# Designing a minibinder against a ferritin family protein

The target is a ferritin family protein from Neglectibacter timonensis, possibly a single domain of it.

Target sequence: MKQTINGMGEHKWNSNCRFQTRRRIRPCGFRGPSPVCVQAMLENIGSCHSEMTAIALYLYDSVLTRERWPKIAEYFHHIMIVEMRHLELFCQAAQLLGADPRLWSNAGGASYWNASCCSYRKDLPALLNAAAAGESQTIAQYRRQAEQLPDPNICELLKRILLDEEKHLVIFRRLYQEYCGPGRQN

Its site combines a helical surface, including Arg143 and the stretch from Leu163 to Gln177, with a loop bearing Thr21, Arg22 and Arg23. The binder has 94 residues.

Starting binder: GDHADDAADAEDSELLERLEQLMEERDEVEDFASEEDLEELDELFDQLIDALLSPDDDPDDAGALARRRARARKLFEALSRILDRIRARRARRR

Structure prediction before any mutation:
Amino acid sequence: MKQTINGMGEHKWNSNCRFQTRRRIRPCGFRGPSPVCVQAMLENIGSCHSEMTAIALYLYDSVLTRERWPKIAEYFHHIMIVEMRHLELFCQAAQLLGADPRLWSNAGGASYWNASCCSYRKDLPALLNAAAAGESQTIAQYRRQAEQLPDPNICELLKRILLDEEKHLVIFRRLYQEYCGPGRQN
Amino acid sequence: GDHADDAADAEDSELLERLEQLMEERDEVEDFASEEDLEELDELFDQLIDALLSPDDDPDDAGALARRRARARKLFEALSRILDRIRARRARRR
Repeated sequence: MKQTINGMGEHKWNSNCRFQTRRRIRPCGFRGPSPVCVQAMLENIGSCHSEMTAIALYLYDSVLTRERWPKIAEYFHHIMIVEMRHLELFCQAAQLLGADPRLWSNAGGASYWNASCCSYRKDLPALLNAAAAGESQTIAQYRRQAEQLPDPNICELLKRILLDEEKHLVIFRRLYQEYCGPGRQN
Repeated sequence: GDHADDAADAEDSELLERLEQLMEERDEVEDFASEEDLEELDELFDQLIDALLSPDDDPDDAGALARRRARARKLFEALSRILDRIRARRARRR
């Protein structure tokens, strides 16, 4: 696959591989009440397609891959931690906007988030493809939210988090190519 | 069959590696680039991600992959130019 002088690309993609942008994402500032922004924050926190689902899934994937693919497990572990920061930021924004930041997709909803939202996979190609697909869906969602929501501070928060999700998508695609690509059939 | 798929896979792998390299370069300039430059870069990166990593091609559109790759190549060039400009501005300040 890669033509390297000494196989350095085969050992690491980048010794300084980044799981998030360098500038720390700061909590959102208050611009006034916005029910539509509250709804978006709660969806990003606790719907089945949410930061909480990503955290739970990547925790599982990290543990599952640790023995056979320790480098993949390391990526899932660190990406999980980034998603925890995203969850915290959305929770802080929801609270700032006056909502209770429980793990639910709407205030006072029928149920809390639970692990039935996770689509667990056991084989490596399936779990990497599921992770990449989840990141693609998240990117589209945060992009749409940043284009449509009325609070510019919330939109800026979403744009900053979106950059991290784009890094995750690229990472999962690269891992798939390296471990599951045409020259790698088992 | 397999040989055509292998050639397409190799080009996709090369483009993804180049995308990753540009993302590292964006990280490197983040601390000194203007907000306007970062916004321009990030918009182009978002377009490039969409062009390279779109989940669906219309199977009835025989040229869809080629058009996506052509768009991606133009976006690579635009990103490289902006990154070079940012680095050149920093070099003059030093």

Every structure and outcome here is computed, with no binding measurement behind it. Each mutant is made from the best design so far, called the template, and compared with it.

## Mutant 1

Problem: Binder Met23 lies against target Glu166, Lys167 and Val170, Glu30 against Arg22 and Arg23, Asp42 against Leu163, and Ile49 against Glu166. Are M23V, E30W, D42V and I49K together harmful or helpful?

Solution: Very harmful, the prediction says. The binder shifts, and Trp30 meets target Leu163 instead of the loop. Lys49 pairs with target Glu166 but sits near the like-charged Arg143. No single mutation can be blamed.

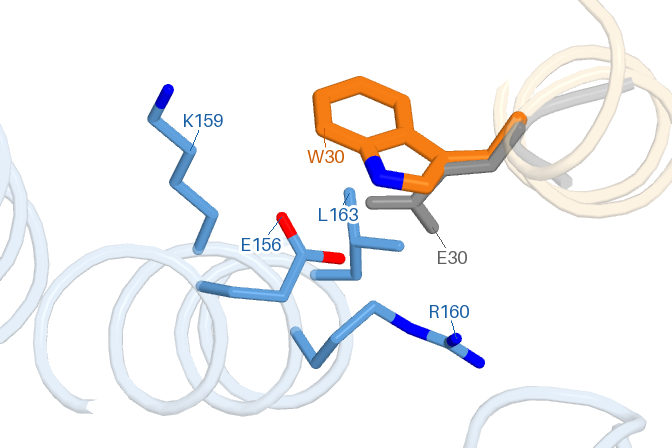
E30W near target Lys159, Arg160 and Leu163, with the old binder overlaid on the new pose (old side chain gray, new orange, target residues blue). Only one of the repeated predictions is pictured each time, with dashes for its possible hydrogen bonds; the description keeps to bonds found in a majority of the models.

## Mutant 2

Problem: Binder Glu17 pairs with target Arg174, Leu19 touches Val170, Glu24 has no steady partner, and Glu30 hydrogen-bonds to the loop backbone. Would E17W, L19V, E24Q and E30L make the complex more or less stable?

Solution: Much less stable, as modelled. The pose moves, Leu30 settles on target Leu163, and binder positions 17 and 31 lose their salt bridges. Weaker anchoring may contribute, but the mutations cannot be separated.

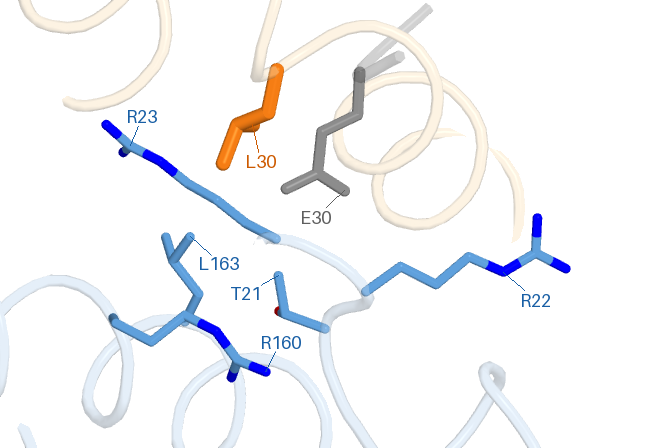
E30L with target Arg22, Arg23 and Leu163.

## Mutant 3

Problem: Binder Leu16 nestles against target Val170, Arg173 and Arg174. Is L16F predicted to be better, worse or a tie?

Solution: Worse. Phe16 keeps target Arg173 and reaches Gln177, but leaves Val170 and Arg174. The rigid ring probably fits this spot poorly.

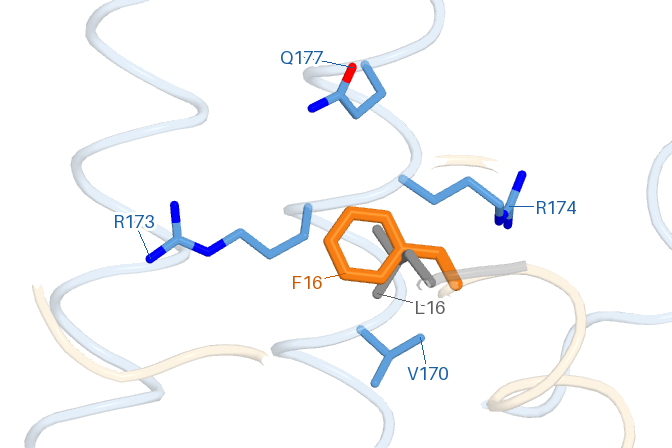
L16F with target Val170, Arg173, Arg174 and Gln177.

## Mutant 4

Problem: Binder Glu24 has no steady target contact. Should we expect E24K to improve the binder?

Solution: No, expect a decline. Lys24 finds no partner either, yet the pose changes. Contacts do not explain this, though added positive charge may be unwelcome near an arginine-rich site.

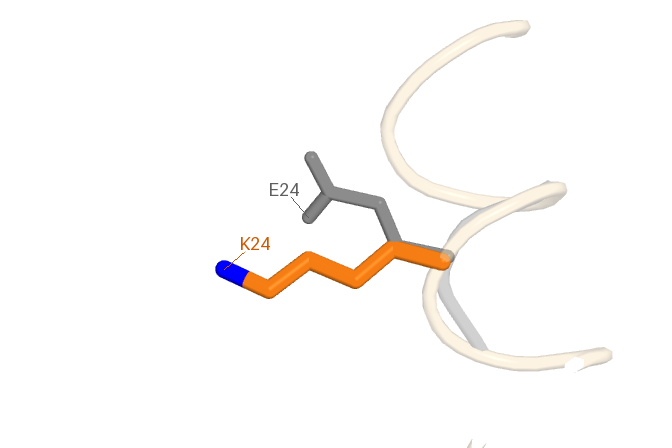
E24K, with the old binder overlaid on the new pose and no target residue near enough to draw.

## Mutant 5

Problem: Binder Asp46 forms a salt bridge with target Arg143 and lies close to Glu166. Which is predicted to bind more tightly, D46A or the template?

Solution: The mutant, which becomes the template. Ala46 only grazes those residues, while binder Ile49 gains contact with target Val170. Relieving repulsion from Glu166 apparently outweighs losing the salt bridge.

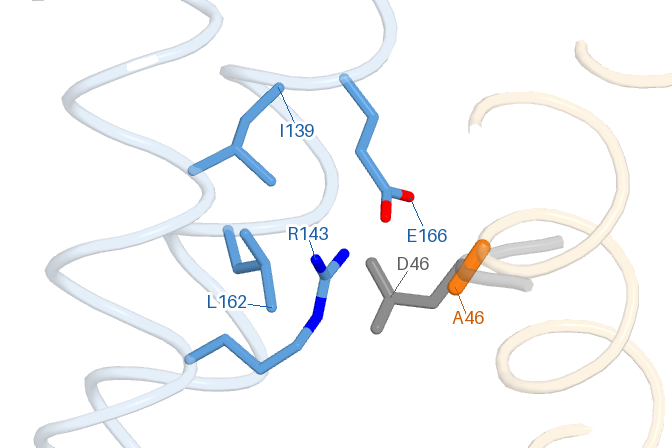
D46A with target Arg143 and Glu166.

## Mutant 6

Problem: Binder Glu30 hydrogen-bonds to the backbone of target Arg22 and Arg23 and pairs with Arg23's charge. Is E30V harmful or helpful?

Solution: Neither, by prediction, so the template stays. Val30 rests on target Arg23, while binder Asp27 bonds to the loop backbone and Asp42 pairs with Arg23. These neighbors may compensate.

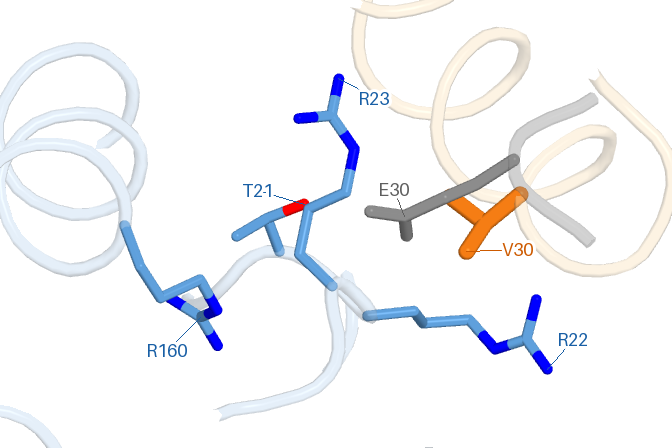
E30V with target Thr21, Arg22 and Arg23.

## Mutant 7

Problem: Binder Glu20 touches target Val170 and forms a salt bridge with Arg174. Would E20L make the complex more or less stable?

Solution: About equally stable in the model. Leu20 covers target Val170, Ile171 and Arg174, so nonpolar packing seems to offset the lost charge pair.

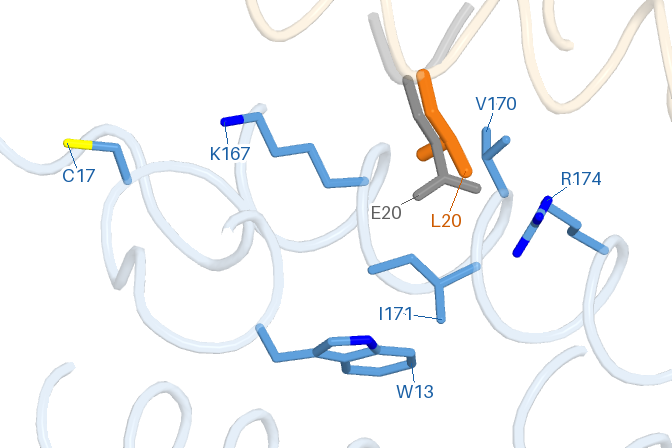
E20L with target Val170, Ile171 and Arg174.

## Mutant 8

Problem: Binder Ser13 brushes target Gln177 and Glu28 brushes Arg22, while Glu24 now pairs with Arg18 and Asp31 with Arg22. Is S13T, E24Y, E28D and D31F together better, worse or a tie?

Solution: Worse, as computed. The binder shifts, Tyr24 leans on target Arg18, and Asp28 and Phe31 lack steady partners. The lost salt bridges are a plausible cause, though neither is tested alone here.

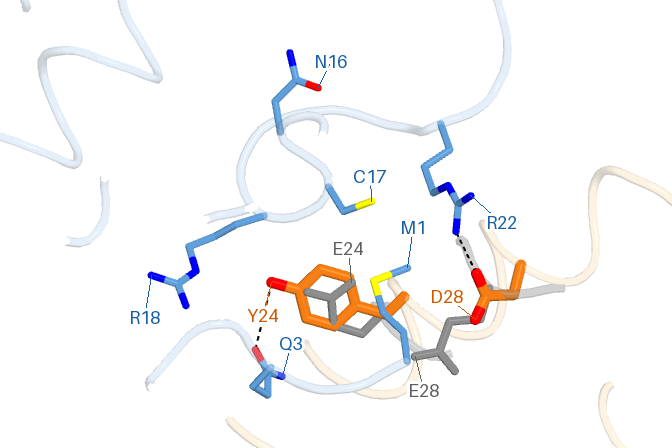
E24Y and E28D with target Arg18 and Arg22.

## Mutant 9

Problem: Binder Leu16 lies against target Arg173 and Arg174. Should we expect L16M to improve the binder?

Solution: No, expect no meaningful change. Met16 touches target Val170 and Arg174. A flexible nonpolar chain can evidently adapt where phenylalanine's ring does not.

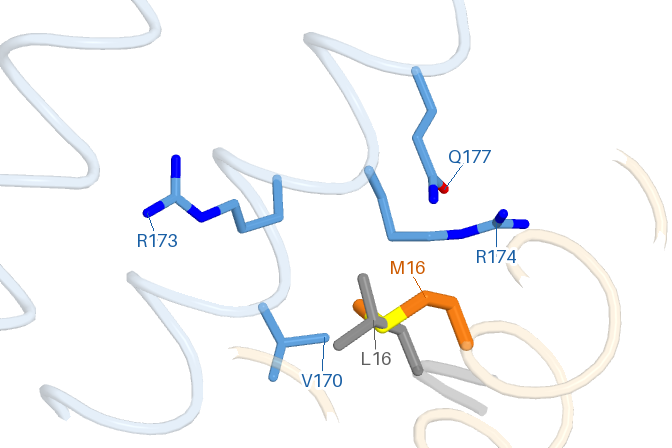
L16M with target Val170, Arg173 and Arg174.

## Mutant 10

Problem: Binder Asp42 sits against target Leu163. Which is predicted to bind more tightly, D42I or the template?

Solution: The template, by a wide margin. Ile42 moves to target Lys159 and Leu162, and binder Leu16 and Leu53 lose Arg173 and Leu169, respectively. A branched nonpolar group here may unsettle distant packing.

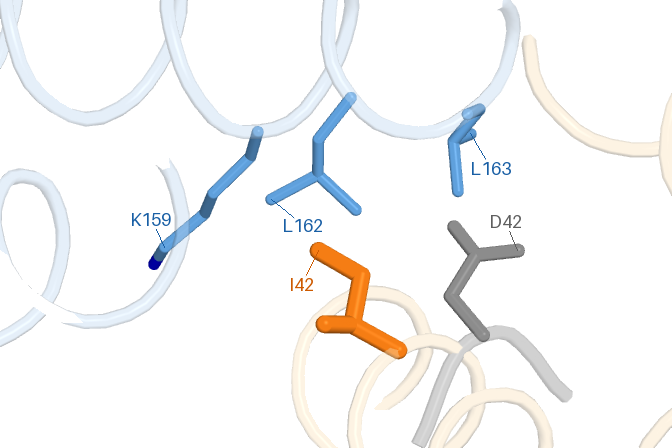
D42I with target Lys159, Leu162 and Leu163.

## Mutant 11

Problem: Asp9, in a binder loop, touches target Pro182. Is D9A harmful or helpful?

Solution: Neither, the model suggests. Ala9 keeps that contact, so the charge seems dispensable.

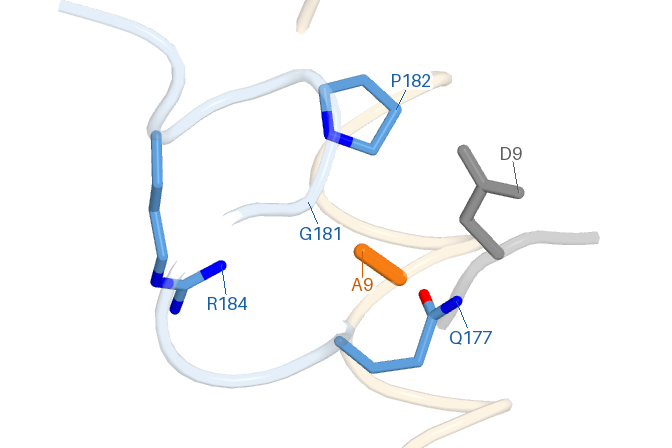
D9A with target Gln177 and Pro182.

## Mutant 12

Problem: Binder Glu35 forms a salt bridge with target Arg23. Would E35D make the complex more or less stable?

Solution: Predicted stability is about equal. The shorter Asp35 loses the bridge, which presumably contributes little.

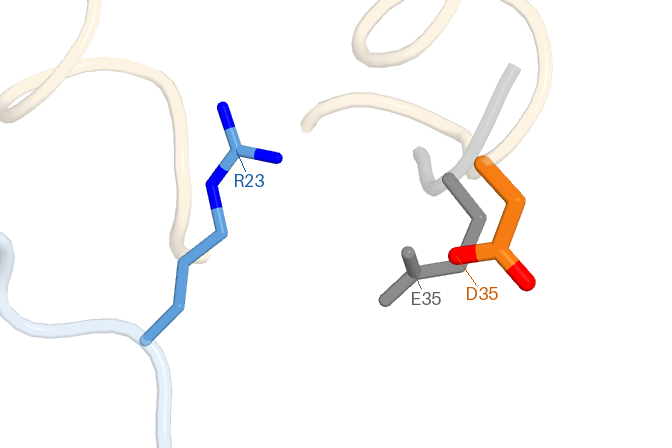
E35D with target Arg23.

## Mutant 13

Problem: Binder Asp9 touches target Pro182, Glu20 pairs with Arg174, Glu28 skims Arg22, and Leu53 lies on Leu169 and Arg173. Is D9E, E20R, E28P and L53H together better, worse or a tie?

Solution: Far worse, with no reliable pose predicted. Binder Arg20 could repel target Arg174, and proline could disrupt the binder's helix, but the cause is unresolved.

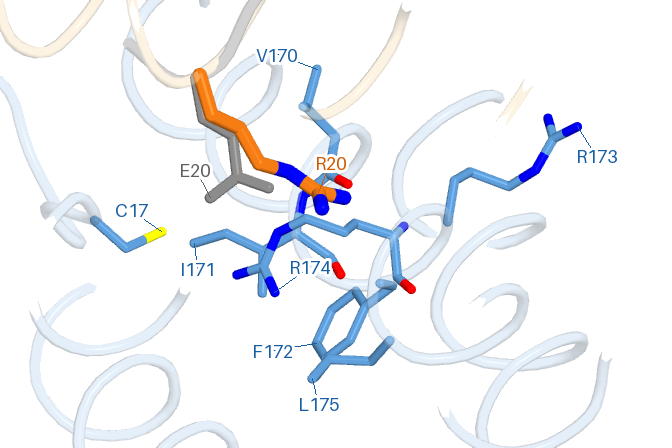
E20R overlaid on the template's pose, with target Val170, Ile171 and Arg174.

## Mutant 14

Problem: Binder Leu16 touches target Arg173 and Arg174, and Ile49 touches Glu166 and Val170. Binder Glu24 and Glu35 pair with target Arg18 and Arg23. Should we expect improvement from L16E, E24D, E35W and I49H?

Solution: No, expect a steep decline. The model cannot place this mutant with confidence. Putting polar groups at the packing positions 16 and 49 is one possible reason.

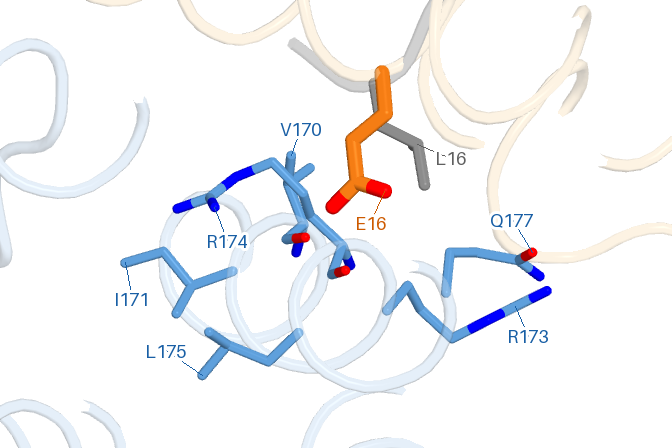
L16E overlaid on the template's pose, with target Val170, Arg173 and Arg174.

## Mutant 15

Problem: Binder Glu30 bonds to the target loop at Arg22 and Arg23, while Asp12, Asp60 and Ala88 have no steady partners. Which is predicted to bind more tightly, the template or the mutant with D12Y, E30T, D60E and A88E?

Solution: The mutant, and all its mutations enter the template. Tyr12 reaches target Gln177, Thr30 rests on Arg23, and binder Asp27 hydrogen-bonds to Thr21 and the Arg22 backbone. Glu60 and Glu88 stay unpartnered. The new contacts may help, but credit cannot be assigned.

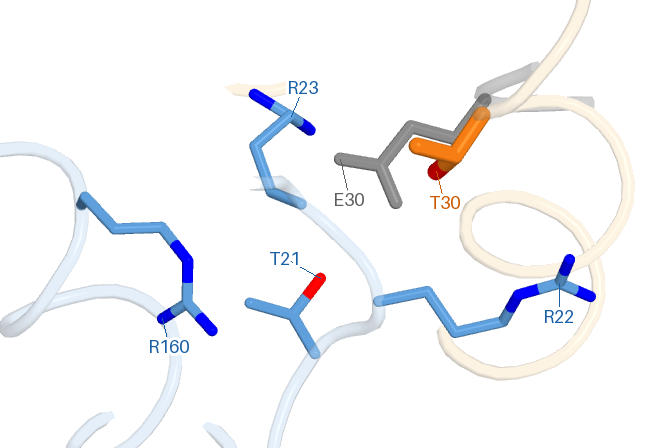
E30T with target Thr21, Arg22 and Arg23.

## Mutant 16

Problem: Binder Leu53 covers target Leu169, Val170 and Arg173. Is L53F harmful or helpful?

Solution: Neither, as computed. Phe53 keeps the same partners, suggesting this patch has room for a ring.

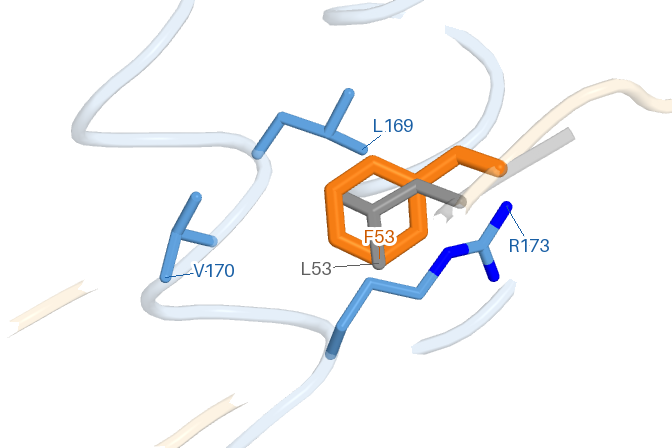
L53F with target Leu169, Val170 and Arg173.

## Mutant 17

Problem: Binder Leu16 still lies against target Arg173 and Arg174. Would L16K make the complex more or less stable?

Solution: Much less stable, by prediction. The pose shifts, Lys16 only brushes target Gln177, and binder Tyr12 loses its contact there. Lysine probably both gives up packing and repels the arginines.

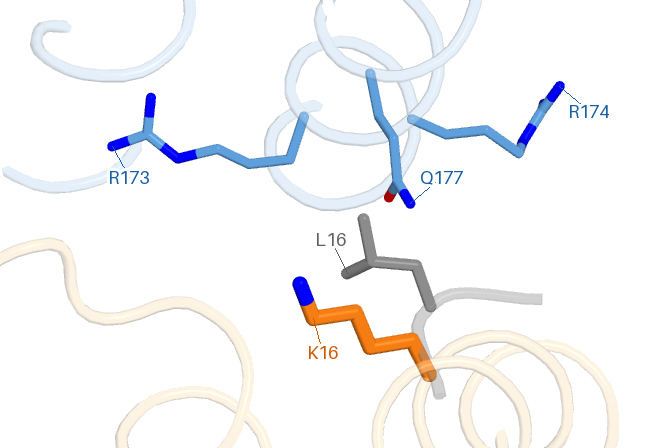
L16K with target Arg173, Arg174 and Gln177.

## What the predictions favor

The best design is mutant 15, carrying D12Y, E30T, D46A, D60E and A88E. It is predicted to bind better than the start, with a confidently modelled interface.

Final binder: GDHADDAADAEYSELLERLEQLMEERDEVTDFASEEDLEELDELFAQLIDALLSPDDDPEDAGALARRRARARKLFEALSRILDRIRERRARRR

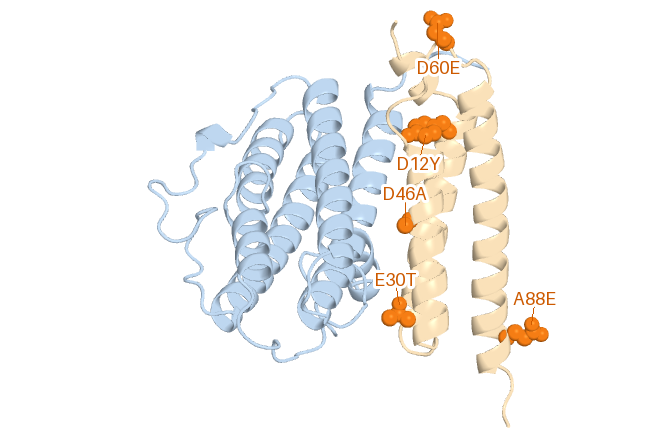
The final complex, with the target pale blue, the binder pale orange and the changed side chains as orange spheres.

Against the target helix from Glu166 to Arg174, the predictions favor nonpolar packing from binder Leu16, Leu19, Met23, Ile49 and Leu53. Position 16 takes leucine or methionine, 53 takes leucine or phenylalanine, and 20 takes glutamate or leucine. Beside target Glu166, alanine at binder position 46 is preferred to aspartate.

The target's basic residues meet acidic ones in the best design: binder Asp27 pairs with Lys167, Asp31 with Arg22, and Asp42 with Arg23. Position 30 accepts a small branched side chain against target Arg23, and binder Tyr12 extends the interface to Gln177, though its own contribution is untested.

The predictions argue against lysine at binder positions 16 and 24, phenylalanine at 16, and isoleucine at 42.